The target was the UPF0102 protein HNQ40_001247 from Phycisphaeraceae.

Target sequence: MFQRFAHLFVAPMRGAHRRRGRAGEHLAAQHLKKHGYRVLARNLRNRFGEIDLLALAPDGRTVVVVEVKAGSANERFPPELHVTPAKQRKIVALTAQLARRYRLTDRPFRFDVIAVEFPEQGDPVIRHHVGAFASRV

Starting minibinder sequence: MIKISYLPFIIKGDEVIAVFIRHDEKGKLEYDEREITDEFLKKLLKKALTDEEFKKKLKEELRKAAKEVGIEISNIKIYEEE

Co-folded model of the target and the binder:
Amino acid sequence: MFQRFAHLFVAPMRGAHRRRGRAGEHLAAQHLKKHGYRVLARNLRNRFGEIDLLALAPDGRTVVVVEVKAGSANERFPPELHVTPAKQRKIVALTAQLARRYRLTDRPFRFDVIAVEFPEQGDPVIRHHVGAFASRV
Amino acid sequence: MIKISYLPFIIKGDEVIAVFIRHDEKGKLEYDEREITDEFLKKLLKKALTDEEFKKKLKEELRKAAKEVGIEISNIKIYEEE
């Protein structure tokens, strides 16, 4: 039985560098659903920027743009957990475009960061930073 | 011996992705993402979503298979994604 699965592991650690956040983004989305958010979209991209998750807050009105940061427990998530000013500008620009395209300009928008920590032992730890940065949409 | 800190299988319909997560010597994360194409393994992973005793046995067998090729896995998870 287990011989059938050995090939899954035979050349495991030469893998592609893409999809760097799939596990973290999955866990962040599950965290949001568990806490009453409705995930509206994932991995929204265009040539001007990208948004990891778009969600509706539990109040049913606030649209939440979420940046997912994944790292180890030994890595310092910057204490600020700051999205750089350049990244913030890109997120805000894409958000404004989405708001106009989907006629959401009458909704409050909020910008959150979810940090997903993968320790060497044990389960991942989710840290949700509500309103990590402010912007006018 | 290669150590994998976390190995989630993420099931979405007929697609199954395995994400191998390990820490380098500086403690920084490294990812290796693979699509599972073995239809028998996919069936077993799907069964594990609803059968906890089977899930435990499957995780044990996967760890044994990894160990045969010099890989130790700390944490295996099986998730469904909608």

All structures and binding effects were predicted from modelled interfaces, not measured.

The first variant, with asparagine in place of binder Leu41, was predicted to be neutral. Leucine in the first helix had rested on target Phe5, and asparagine kept that contact while also reaching target Arg4, which may have offset its poorer hydrophobic fit. The starting design remained the parent sequence.

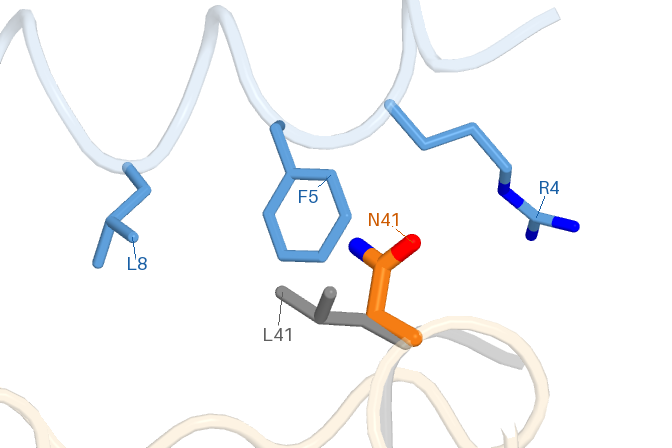
Asparagine (orange) in place of Leu41 (gray), with target Arg4, Phe5 and Leu8 (blue). These views use one predicted model apiece and draw its polar contacts as dashes; some don't hold up in repeat predictions, and the text doesn't count them.

Relative to the parent sequence, leucine in place of binder Ile10 did not appreciably alter the predicted association. Both isomers lay against target His26 from the first strand. Leucine also met target Arg22, but binder Glu81 lost its salt bridge to target Arg42. The mutation was not kept.

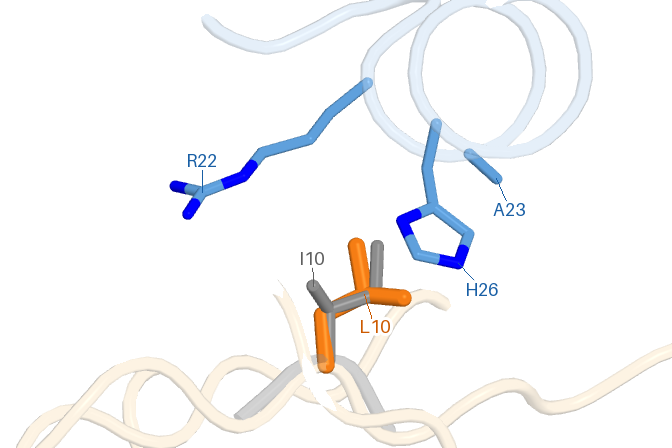
Leucine in place of Ile10, with target Arg22, Ala23 and His26.

Isoleucine in place of binder Pro8 improved predicted binding. Proline had grazed target Ala23, and isoleucine only brushed target Ala23 and Phe118. The benefit may have come from a more regular first strand, since proline lacks a backbone amide hydrogen. Nearby, binder Tyr6 gained a hydrogen bond to the backbone of target Pro119. This variant became the parent sequence.

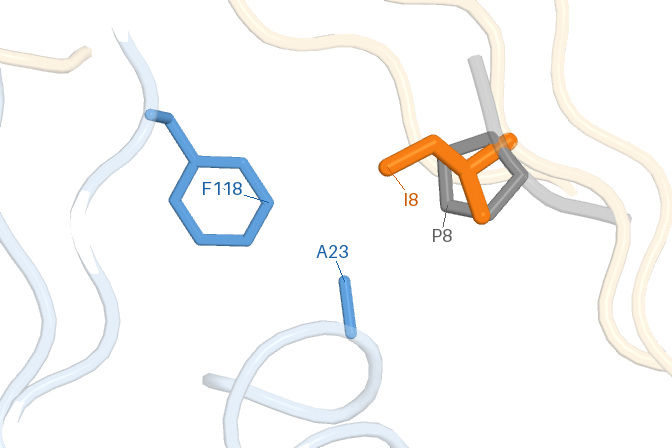
Isoleucine in place of Pro8, with target Ala23 and Phe118.

The binder next received glutamate in place of Leu44, and the predicted outcome was essentially no change. Packing against target Phe5 dwindled to a light touch, suggesting that this first-helix contact was dispensable. Leucine stayed.

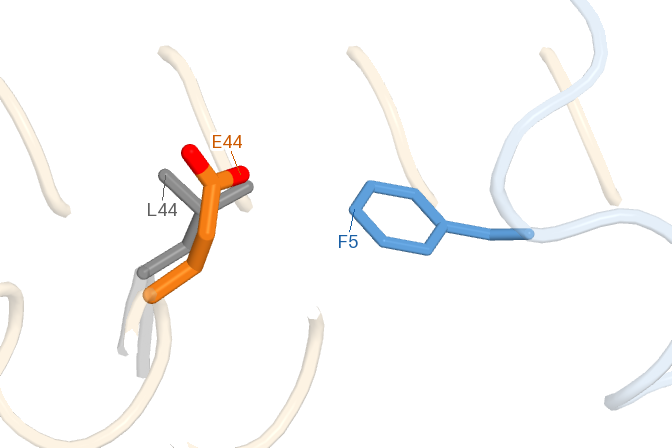
Glutamate in place of Leu44, with target Phe5.

With valine in place of binder Glu33, predicted binding went down. Glutamate in the third strand had lain against target Arg22 and hydrogen-bonded to its backbone. Valine, whose side chain cannot hydrogen-bond, met target Arg19 instead, apparently a poor exchange.

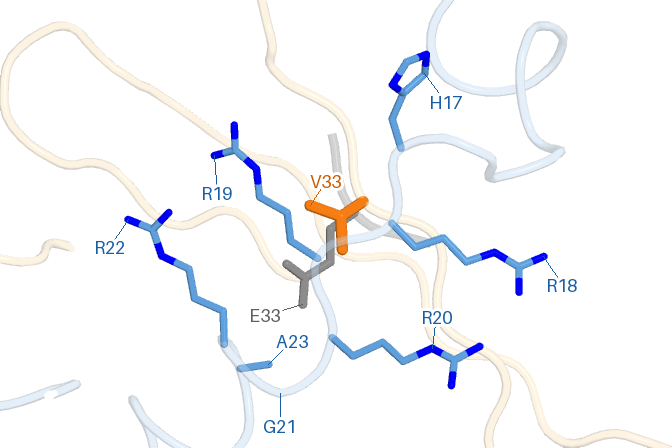
Valine in place of Glu33, with target His17 through Ala23.

A variant with tyrosine in place of binder Ser5, threonine in place of Asp32 and tyrosine in place of Glu33 was predicted to be a large loss. The original residues had contacted target Glu120 (faintly), Met13 and Arg22, respectively. The altered binder could not be placed reliably on the target, so no contact or single mutation could be blamed.

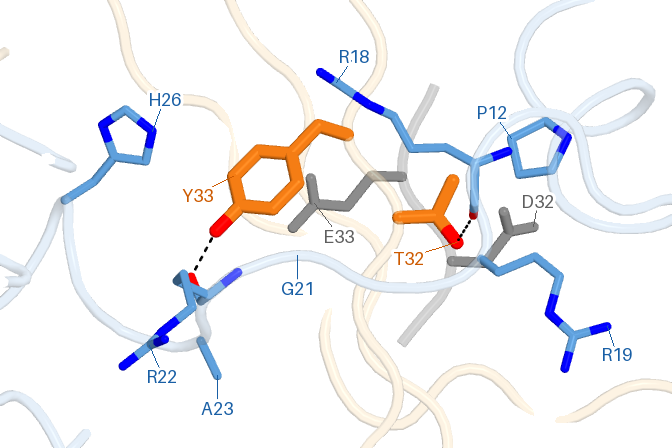
Tyrosine in place of Glu33 and threonine in place of Asp32, with target Pro12, Arg19 and Arg22.

Compared with the parent sequence, asparagine in place of binder His23 weakened the modelled association. Histidine in the second strand had hydrogen-bonded to the backbone of target Phe118 and leaned on target Glu120. The smaller asparagine bonded to target Ser72 instead, which seemingly did not compensate.

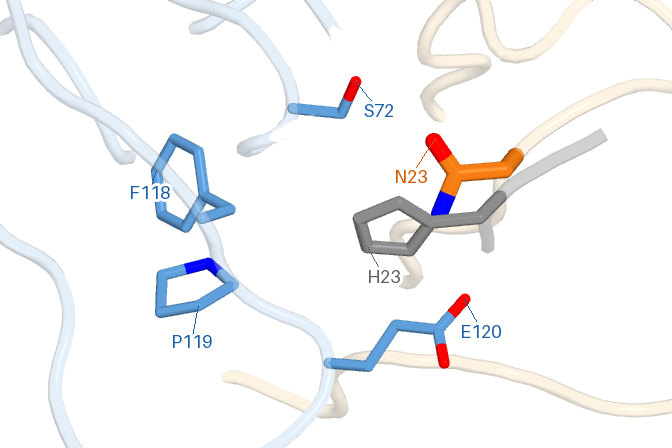
Asparagine in place of His23, with target Ser72, Phe118 and Glu120.

Lysine in place of binder Glu15 had no clear effect on predicted binding. Neither residue made lasting contact with the target, which probably explained why reversing the charge mattered so little. Glutamate was retained.

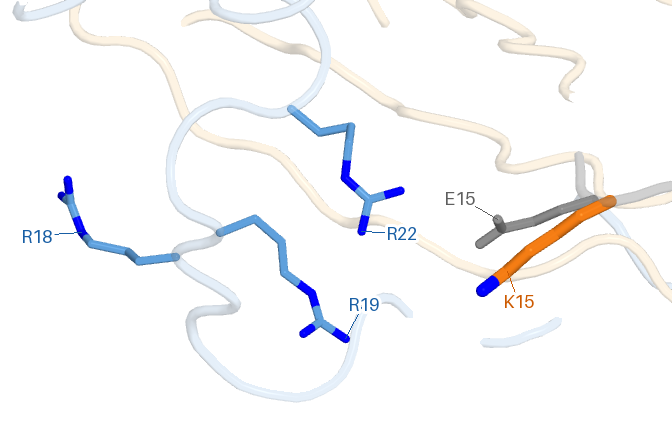
Lysine in place of Glu15, with target Arg18, Arg19 and Arg22.

When glutamine was put in place of binder Tyr31, the predicted outcome was an improvement. Tyrosine in the third strand had skimmed target Ala70 and Phe118, whereas glutamine lightly touched target Ala16, Arg18, Gly21 and Ala70. A flexible, polar side chain may have suited this loop better, though such faint contacts explained little. The mutation was carried forward.

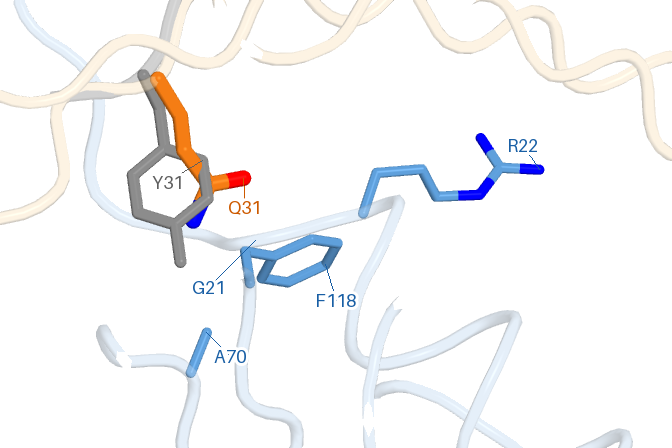
Glutamine in place of Tyr31, with target Gly21, Ala70 and Phe118.

With aspartate in place of binder Ile2, tyrosine in place of Phe20 and leucine in place of Phe40, predicted binding stayed about level. Position 2 had no stable partner either way. Tyrosine kept target Leu8 and Pro12 and traded packing on target Phe9 for a hydrogen bond to the Leu8 backbone. Leucine held target Arg4 but lost target Met1 and Phe5. None of these mutations was adopted.

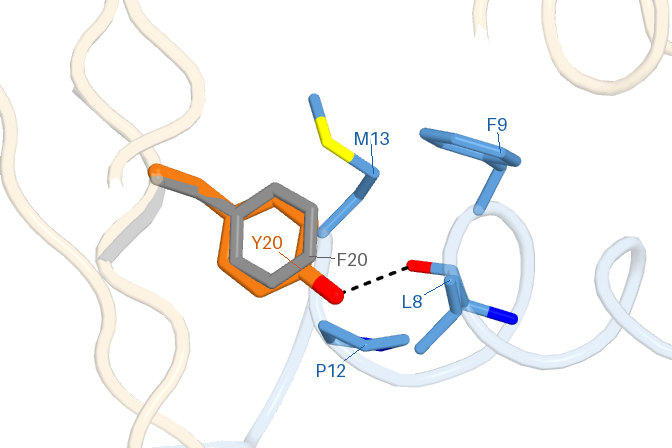
Tyrosine in place of Phe20, with target Leu8, Phe9 and Pro12.

For valine in place of binder Ile21, tryptophan in place of Tyr79 and tyrosine in place of Glu81, the computed verdict was a large loss. The shorter valine no longer reached target Phe118, while tryptophan kept target His26 and Leu27 and added target Ala23. Tyrosine hydrogen-bonded to target Arg42 but lacked glutamate's salt bridges to target Arg22 and Arg42. Lost packing and lost charge could both have contributed.

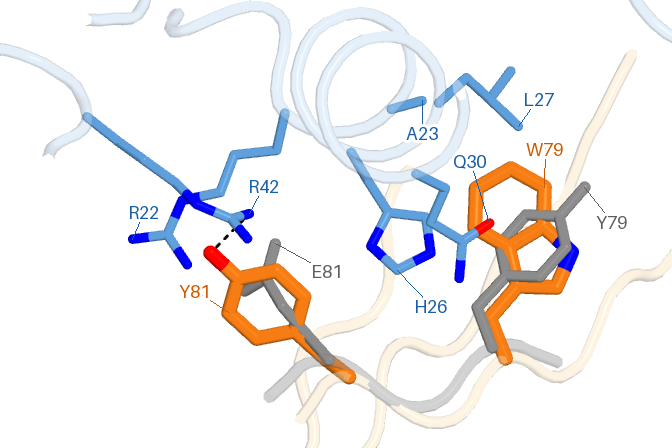
Tyrosine in place of Glu81 and tryptophan in place of Tyr79, with target Arg22, His26, Leu27 and Arg42.

Against the parent sequence, valine in place of binder Phe20, phenylalanine in place of Ile36 and aspartate in place of Glu61 greatly weakened the predicted association. Valine lost the aromatic ring's hold on target Leu8, Phe9 and Pro12. The new phenylalanine pressed more closely on target Leu8, and aspartate still met target Phe2. Losing the ring at position 20 was a plausible cause, but it was not tested alone.

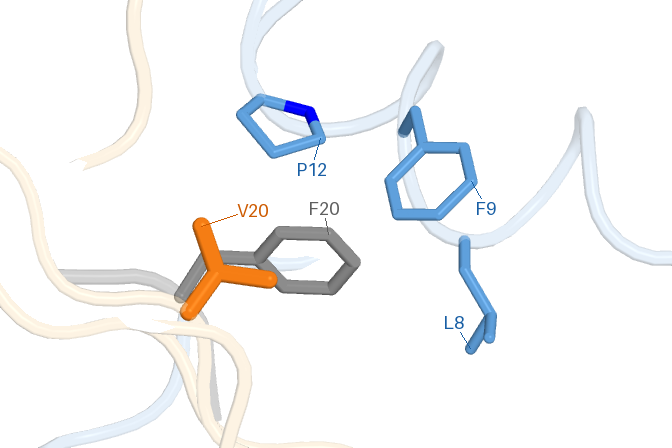
Valine in place of Phe20, with target Leu8, Phe9 and Pro12.

Arginine in place of binder Glu81 sharply weakened predicted binding. From the fifth strand, glutamate had formed salt bridges with target Arg22 and Arg42 and a hydrogen bond with target His26. Arginine gave these up and brought its own positive charge close to target Arg42. As a lone mutation, it offered good evidence that this basic patch preferred an acidic partner.

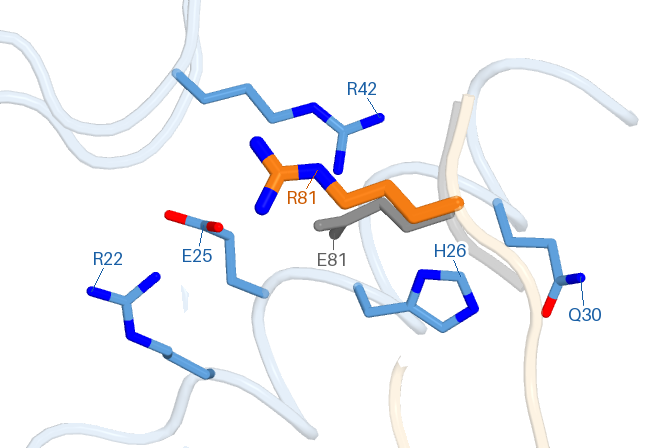
Arginine in place of Glu81, with target Arg22, His26 and Arg42.

The binder was then given lysine in place of His23, and the predicted outcome was a steep decline. Lysine formed a salt bridge with target Glu120 but, like asparagine, lost the bond to the backbone of target Phe118. A flexible ion pair was apparently no substitute for a well-placed ring and its hydrogen bond.

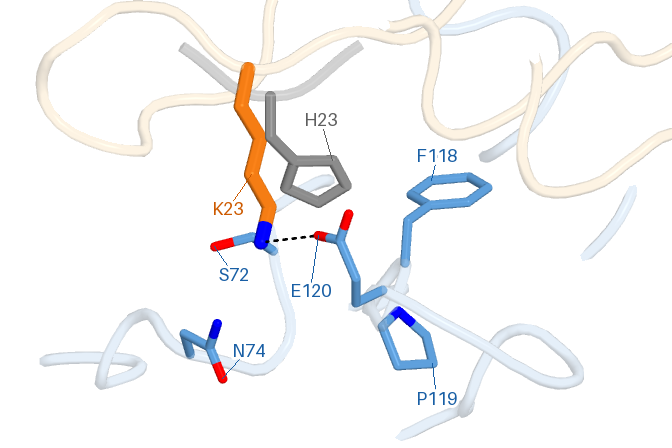
Lysine in place of His23, with target Phe118 and Glu120.

With aspartate in place of binder Gln31, computed binding fell. Glutamine's light contacts gave way to equally light ones with target Arg20 and Gly21, and no salt bridge formed despite the nearby arginines. The contacts did not settle the cause, although an unpaired charge at an interface can be costly.

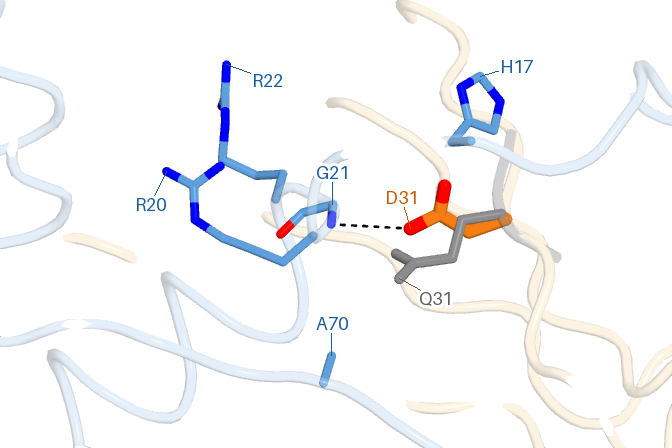
Aspartate in place of Gln31, with target Arg20, Gly21 and Ala70.

Phenylalanine in place of binder Leu7, glutamate in place of Ile10 and isoleucine in place of Glu81 were assessed together, and the prediction was a large loss. Leucine had contacted target Phe9, isoleucine target Arg22 and His26, and glutamate the basic patch. No dependable arrangement of the complex emerged. Removing Glu81 fitted the earlier losses, but its share could not be separated.

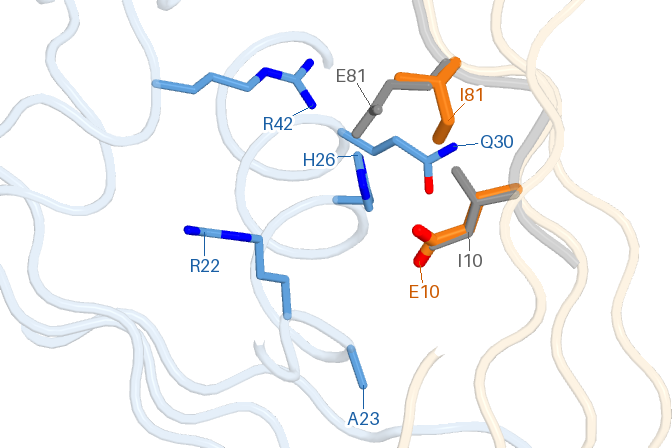
Isoleucine in place of Glu81 and glutamate in place of Ile10, with target Arg22, His26 and Arg42.

Relative to the parent sequence, leucine in place of binder Ile2, lysine in place of Asp32 and lysine in place of Val69 strengthened the predicted association. Where aspartate had only grazed target Pro12, Lys32 lay along the target loop from Met13 to Ala16 and hydrogen-bonded to the backbone of Gly15 and Ala16. Lysine's long hydrocarbon stem and terminal amine plausibly suited both roles. Binder Lys69 kept target Phe9 and added target Ala6, while the previously unengaged position 2 brushed target Pro12 and Met13. The mutations were kept together, and none could be credited alone.

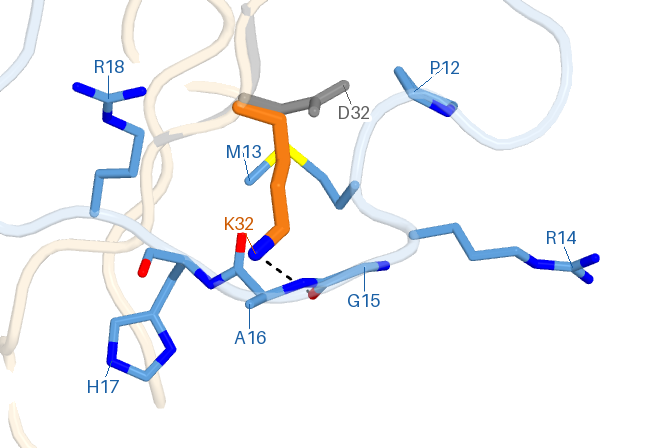
Lysine in place of Asp32, with target Pro12 through Arg18.

That variant was the best overall, with a confidently modelled interface and far better predicted binding than the start. Its new residues were Leu2, Ile8, Gln31, Lys32 and Lys69.

Final sequence: MLKISYLIFIIKGDEVIAVFIRHDEKGKLEQKEREITDEFLKKLLKKALTDEEFKKKLKEELRKAAKEKGIEISNIKIYEEE

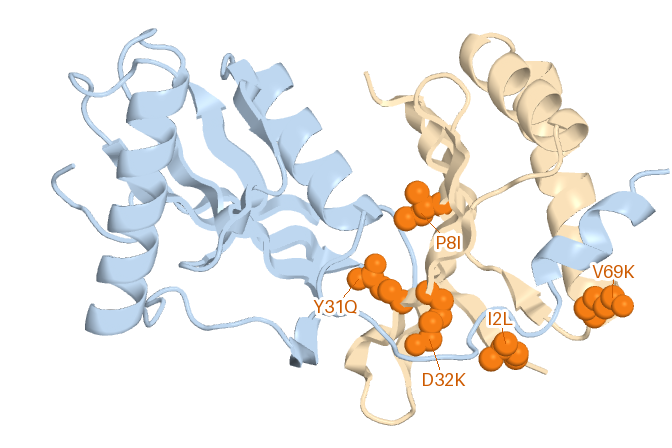
The final complex, with the target pale blue, the binder pale orange and side chains that differ from the start as orange spheres.

The predictions favored a binder with glutamate at 81 facing target Arg22 and Arg42, histidine at 23 bonded to the backbone of target Phe118, and glutamate at 33 beside target Arg22. Hydrophobic side chains carried much of the remaining interface: binder Leu7, Phe20 and the helices covered target Phe5, Leu8 and Phe9, while binder Tyr6, Ile21 and Leu29 surrounded target Phe118. The models also preferred isoleucine over proline at binder position 8, glutamine over tyrosine or aspartate at 31, and Leu2, Lys32 and Lys69 as a group. They argued against a positive charge at 81, asparagine or lysine at 23, valine at 33 and, less certainly, smaller side chains at 20 and 21.